Mutations in a minibinder against a Kibdelosporangium anti-sigma factor antagonist

The target was an anti-sigma factor antagonist from Kibdelosporangium.

Target sequence: MSTDAFNQIIAVTTSRVGEVAVVHVVGDVDMSSVAPFASAVRRELDTCPTGLVMDLLDVGFCGSAGLNVLVQARNHAESTRTGVRLVATRPSVLRPLEIMGLTELFPVHQSVNAAVSACMTSTMTSTTQTVH

Starting binder sequence: SDDEKDQLIIEIKSFIKLIKLVNKDFAKELEDIVENNDFSPDNIRDVLEKLRDALDKFIKKEKDEIIKRDAVDLFVPIQQVLKQL

Backbone model:
């Protein structure tokens, strides 16, 4: 029996594409692992980015602890007019979102590039609308 | 350990809020336990014992594996805190 029988700590990394913040999460999001995810999301939102992309492609399970981070992120982002988007393809993430009735609250994309592009397209549409 | 209890309380409240969206009767049961008591040092053991018992009963009956796993995620740390009290 190996020591990796303990719950693995999730890996959370952040990056920026222009003024869009990206939070990438790897692992299961539960009570024992949620703190670094919540902290990263809060830190990025405190900078008032144009968009926040929460990348859950490598998340194996997202329980109520993780879903709470998503809801709090949306509430925080609303006060700063930050666009919030999710990236998820796994049923183990999409199904909890659906069961908890949260799929209507977030635009969900299948790739980080799509989510970031949507944030930037919305910004460009707002600032570059011209009559030809 | 006080930090552990504070975090657990936050997660209990978060779970209740989310479970209300899918199981209003169970959410009401948990809300009644929390609202009729507080998490003060004098009451925390009684509240956690009631929550543990309610979660145990729910877990044994719940057929949706995703909902069950989320309930177990709360049940286990409640048990652990109770052992320390």
């Amino acid at each position: 029996m190996s020591t990796d029988a303990f719950n693995q700590i999730i890996a959370v990394t952040t990056s920026r594409v222009g003024e869009v913040a990206v939070v990438h999460v790897v692992g299961d999001v539960d009570m024992s692992s949620v703190a670094p995810f919540a902290s990263a999301v809060r830190r990025e939102l405190d900078t008032c980015p144009t968009g926040l992309v929460m990348d859950l492609l490598d998340v194996g399970f997202c329980g109520s602890a993780g879903l709470n981070v998503l809801v709090q992120a949306r509430n925080h982002a609303e006060s700063t007019r930050t666009g919030v988007r999710l990236v998820a393809t796994r049923p183990s993430v999409l199904r909890p979102l659906e069961i908890m009735g949260l799929t209507e609250l977030f635009p969900v994309h299948q790739s980080v590039n799509a989510a970031v592009s949507a944030c930037m397209t919305s910004t460009m549409t707002s600032t570059t609308q011209t009559v030809h | 350990s006080d930090d552990e209890k504070d975090q657990l309380i936050i997660e209990i409240k978060s779970f209740i809020k989310l479970i209300k969206l899918v199981n209003k009767d169970f959410a009401k049961e948990l809300e009644d336990i929390v609202e009729n008591n507080d998490f003060s040092p004098d009451n925390i053991r009684d509240v956690l014992e009631k929550l543990r018992d309610a979660l145990d009963k729910f877990i044994k009956k719940e057929k949706d594996e995703i909902i069950k796993r989320d309930a177990v995620d709360l049940f286990v740390p409640i048990q652990q805190v109770l052992k320390q009290l």

All structures and effects described here came from a prediction model rather than from measurement, and real binding may differ.

1. The binder mutant I66K was predicted to bind more weakly than the starting sequence. I66, in the binder's fourth helix, had rested against target R95 and P96, whereas the mutant could not be placed on the target with confidence. Lysine probably gave up useful nonpolar contact while bringing a positive charge close to the arginine.

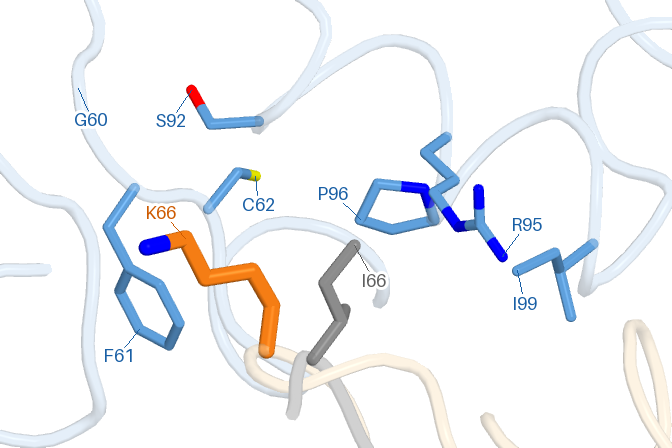
The I66K site near target R95, P96 and I99, with the old side chain in gray, the new one in orange and target residues in blue. Dashes in these pictures mark polar contacts in a single prediction; the discussion ignores those that don't recur across predictions.

2. F15L, in the binder's first helix, was also expected to hurt. F15 had only grazed target S64, yet the mutant had no reliable bound position. So little contact does not explain the result, although the ring may have supported the binder's own fold.

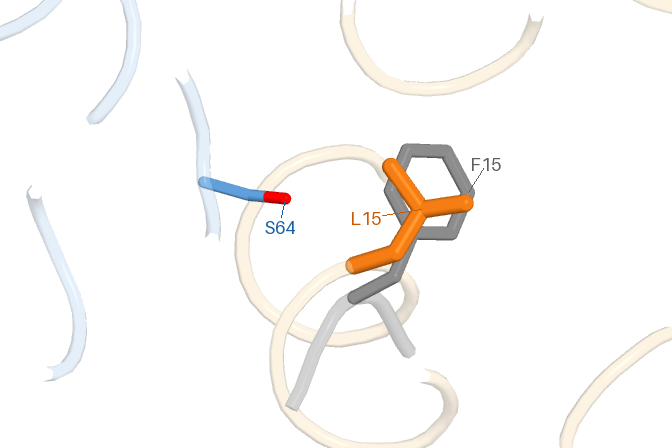
F15L beside target S64, with the mutant laid onto the earlier design's pose.

3. Predicted affinity was lower for R69E. In the fourth helix, binder R69 had formed a salt bridge with target D28 and lain against target F61. The mutant's placement was uncertain, but reversing the charge would be expected to turn attraction to D28 into repulsion.

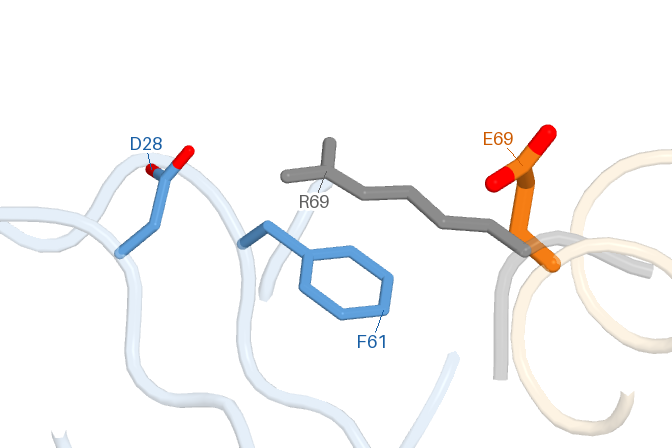
R69E near target D28 and F61, with the mutant laid onto the earlier design's pose.

4. L18F was predicted to bind more tightly and became the parent sequence, the basis for subsequent mutants. From the first helix, binder L18 had contacted target S64, L67 and M100; phenylalanine kept these contacts and added I99. The larger ring appeared to fill this mostly hydrophobic patch better, even though binder S14 lost its hydrogen bond to target N68.

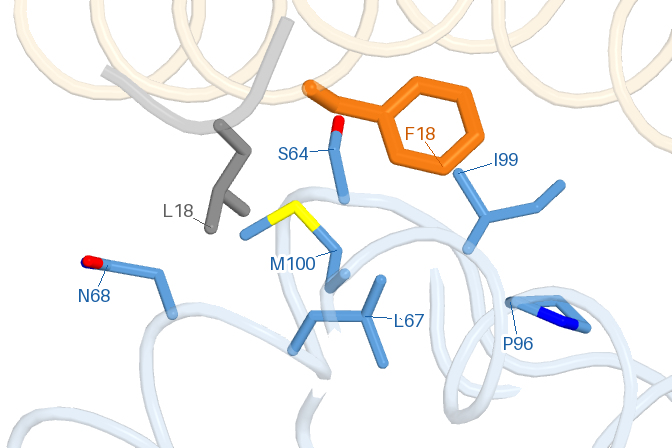
L18F among target S64, L67, I99 and M100.

5. F18Y was inferior to the new parent sequence by the score. Tyrosine still met target S64, L67 and M100 but no longer reached I99, and binder I66 lost contact with target R95. The added hydroxyl may have been hard to accommodate among nonpolar side chains, so F18 was retained.

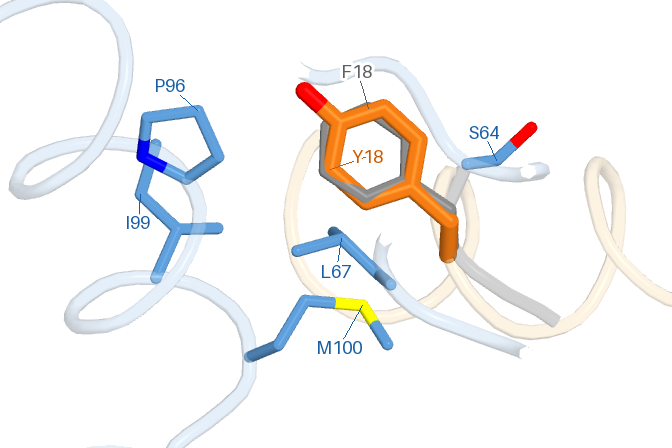
F18Y with target S64, L67, I99 and M100.

6. S14H was predicted to be harmful. Binder S14, in the first helix, touched target N68, and histidine kept that contact while adding a hydrogen bond to it. The contacts therefore did not account for the outcome, though a bulky side chain may fit poorly here.

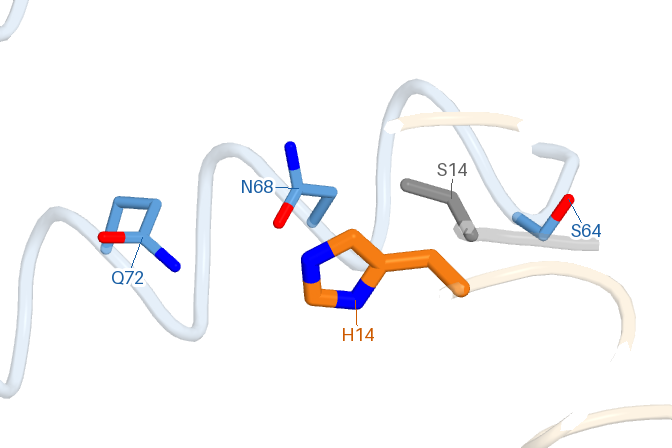
S14H near target S64, N68 and Q72.

7. V22A was expected to help and was carried forward. Binder V22, further along the first helix, had leaned on target I99, which alanine only just reached. Less contact thus accompanied a better prediction, possibly because the smaller side chain let the helix and its F18 ring settle more comfortably against the target.

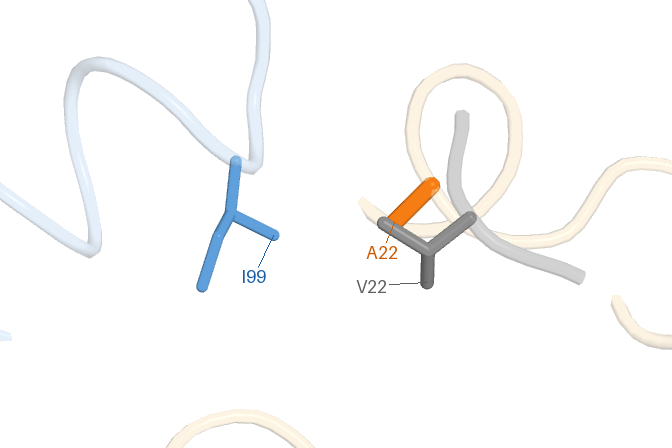
V22A next to target I99.

8. F18M was predicted to bind more weakly. In the model of the parent sequence, which now included A22, binder F18 contacted target S64, L67, N68, V71, M100 and L102. Methionine met only I99 and M100. Hydrophobicity alone seemed insufficient, as the slender, flexible chain covered less of the patch than the ring.

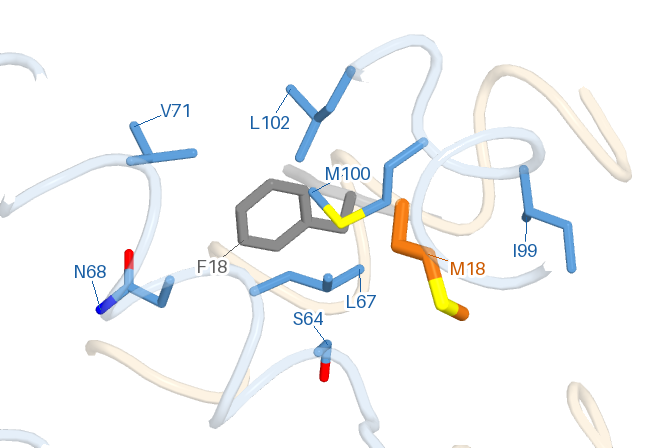
F18M among target S64, L67, N68, V71, I99, M100 and L102.

9. The double mutant E11F/S14A was superior by the score and became the parent sequence. In the binder's first helix, E11 had contacted target M31 and A65, and phenylalanine extended this to V34. Alanine, like serine before it, lay against target N68. Both mutations made this face of the helix less polar, which plausibly suited the nearby hydrophobic surface, but neither was tested alone and their contributions could not be separated.

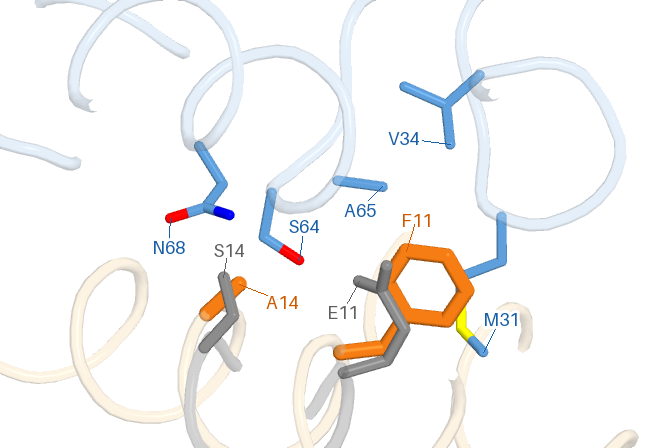
E11F/S14A with target M31, V34, S64, A65 and N68.

10. Predicted affinity was much lower for D70T. Binder D70, in the fourth helix, had sat against target G63 and S64, forming hydrogen bonds to both the backbone and the side chain of S64. No confident complex was obtained with threonine, whose short, uncharged side chain presumably could not reproduce the bonds made by the carboxylate.

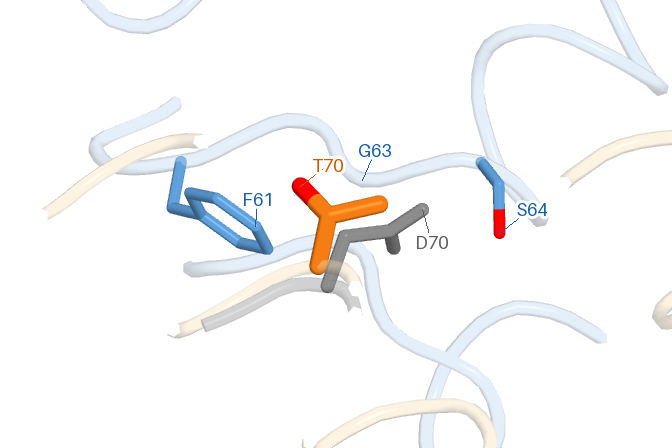
D70T near target F61, G63 and S64.

11. F18H was expected to hurt substantially. Binder F18 now contacted target S64, L67, P96, I99 and M100, and histidine lost P96 and I99 from that set. Its smaller, more polar ring was probably a poor match for the patch. Together with the leucine, tyrosine and methionine results, this suggested that the position needed both breadth and a fully nonpolar side chain.

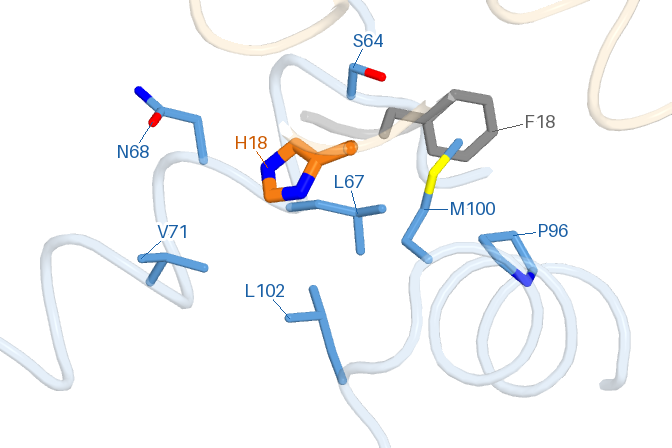
F18H among target S64, L67, P96 and M100.

12. D70A was predicted to bind far more weakly, and its position on the target was uncertain. An alanine side chain cannot form the hydrogen bonds that binder D70 made to target S64. Because alanine is unlikely to cause crowding, the result pointed to the loss of those bonds as the likely cost.

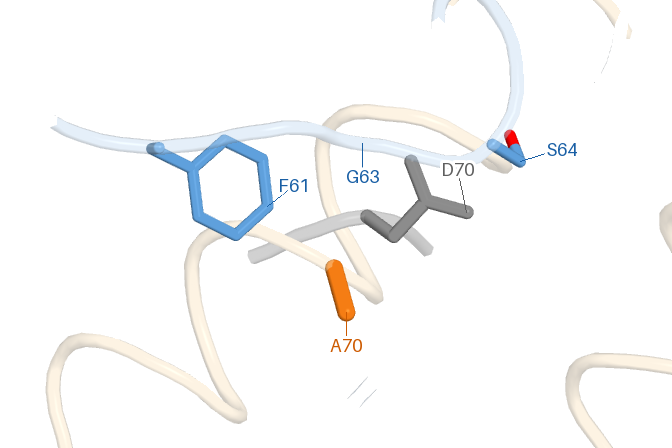
D70A near target F61, G63 and S64.

13. F11M was predicted to be harmless but offered no clear gain, and the parent sequence kept F11. Methionine preserved the contacts with target M31 and A65 while losing the one with V34. Neither that contact nor an aromatic ring appeared essential at binder position 11.

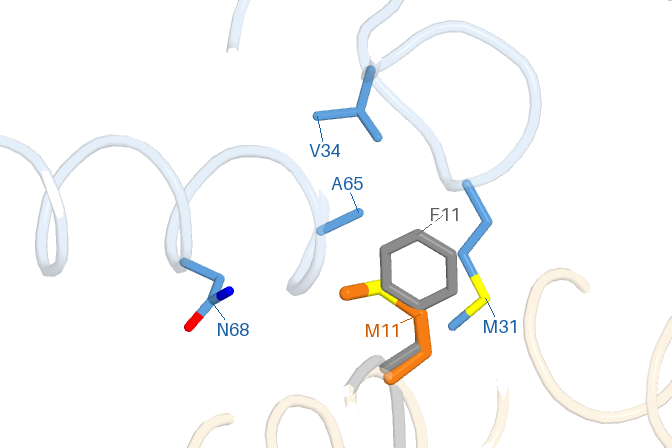
F11M with target M31, V34 and A65.

14. D70K was markedly inferior by the score. The binder's hydrogen-bonding aspartate at target G63 and S64 was replaced by a long, positively charged side chain, and the model found no dependable placement. Lysine cannot accept a hydrogen bond through its charged amine, so all three substitutions were consistent with a specific need for the carboxylate.

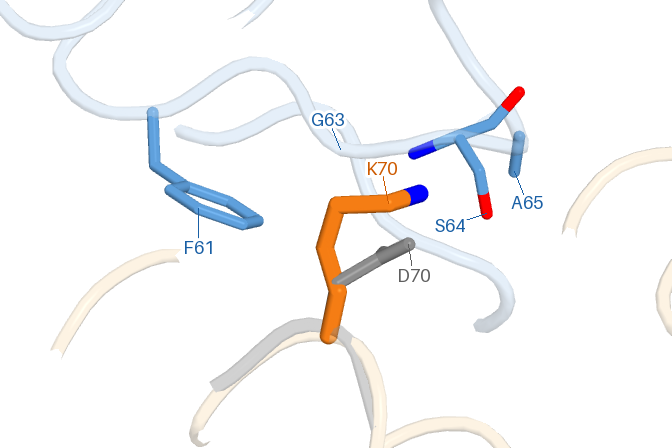
D70K near target F61, G63, S64 and A65, with the mutant laid onto the earlier design's pose.

15. A22L was predicted to be very harmful. Leucine made fuller contact with target I99 than alanine had, but binder I67 lost its own contact with I99, while binder R69 gained a close contact with target D28. These shifts suggested that the extra bulk disturbed how the binder sat, in keeping with the earlier preference for alanine over valine.

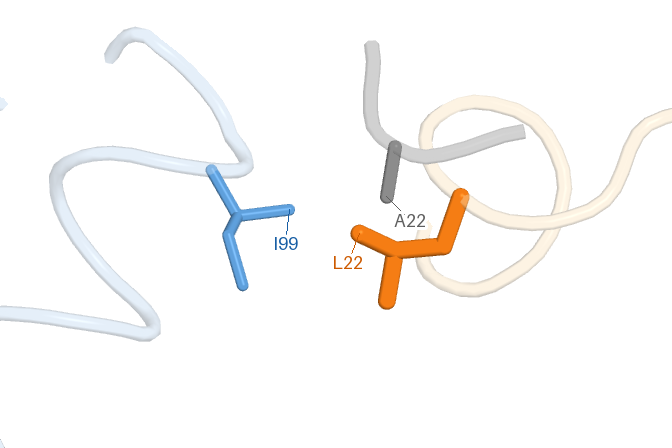
A22L next to target I99.

16. Predicted affinity was about unchanged for F11Y, which was not adopted. Tyrosine contacted target M31, V34 and A65, just as phenylalanine did. Binder position 11 thus tolerated a hydroxyl that position 18 had not, perhaps because the group could remain exposed to solvent here.

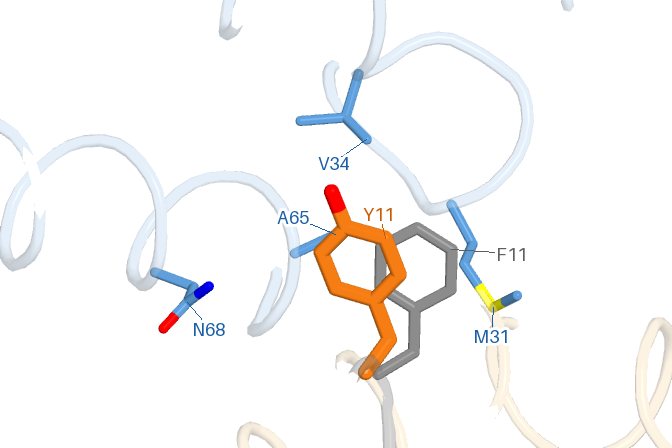
F11Y with target M31, V34 and A65.

17. P77V was predicted to bind much more tightly and was adopted. Both proline and valine at this position in the binder's fourth helix contacted target M31, and the mutant gained a contact between binder I66 and target I99. That addition alone hardly explained so large an effect. Proline lacks the backbone NH needed for helical hydrogen bonding, so valine may have allowed a more regular helix while preserving the nonpolar contact.

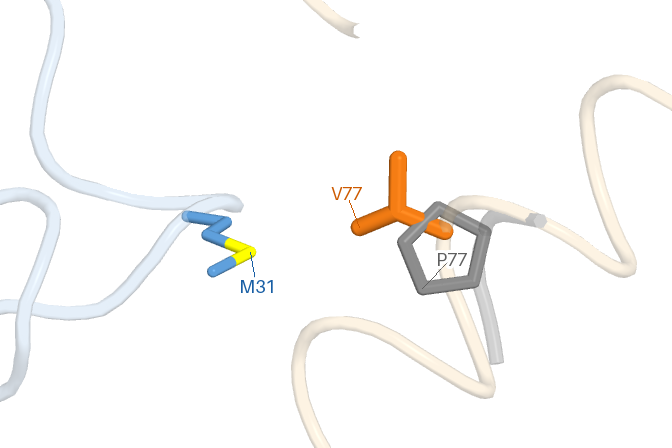
P77V beside target M31.

The best design carried E11F/S14A/L18F/V22A/P77V. It was predicted to bind far more tightly than the starting sequence, and its interface was modelled with confidence.

Final binder sequence: SDDEKDQLIIFIKAFIKFIKLANKDFAKELEDIVENNDFSPDNIRDVLEKLRDALDKFIKKEKDEIIKRDAVDLFVVIQQVLKQL

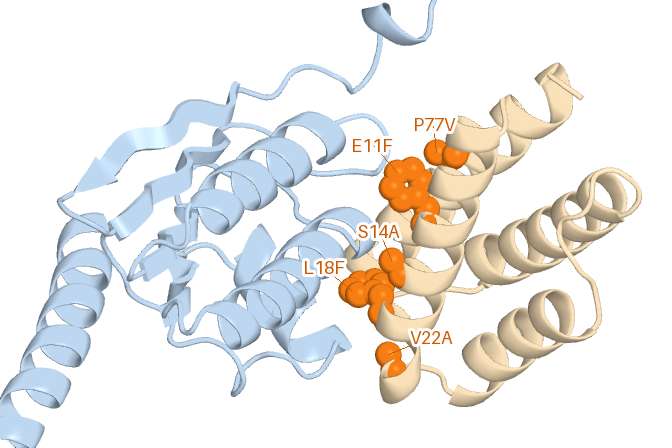
The final complex, with the target in pale blue, the binder in pale orange and the side chains that differ from the start as orange spheres.

Overall, the predictions favored a binder whose first and fourth helices covered two hydrophobic areas of the target and held a polar anchor between them. At the area formed by target L67, P96, I99 and M100, phenylalanine was the best residue tried at binder position 18, accompanied by the nonpolar I66 and I67 and a small alanine at position 22. Target M31 was covered by binder F11, L74 and V77. Phenylalanine, methionine and tyrosine served about equally at position 11, and valine was strongly preferred to proline at 77. Alanine at 14 was favored only as part of the pair with F11.

The anchor was binder D70, hydrogen bonded to target S64, and every replacement tried was strongly disfavored. The predictions also supported keeping binder R69 for its salt bridge to target D28. Binder D64 paired with target R95, and binder D73 bonded to the backbone of target M31 despite lying near the like-charged target D30, but neither position was varied. The changes to avoid, by these predictions, were loss of the aspartate at 70, a negative charge at 69, lysine at 66, polar or slimmer side chains at 18, added bulk at 22, histidine at 14 and leucine in place of F15.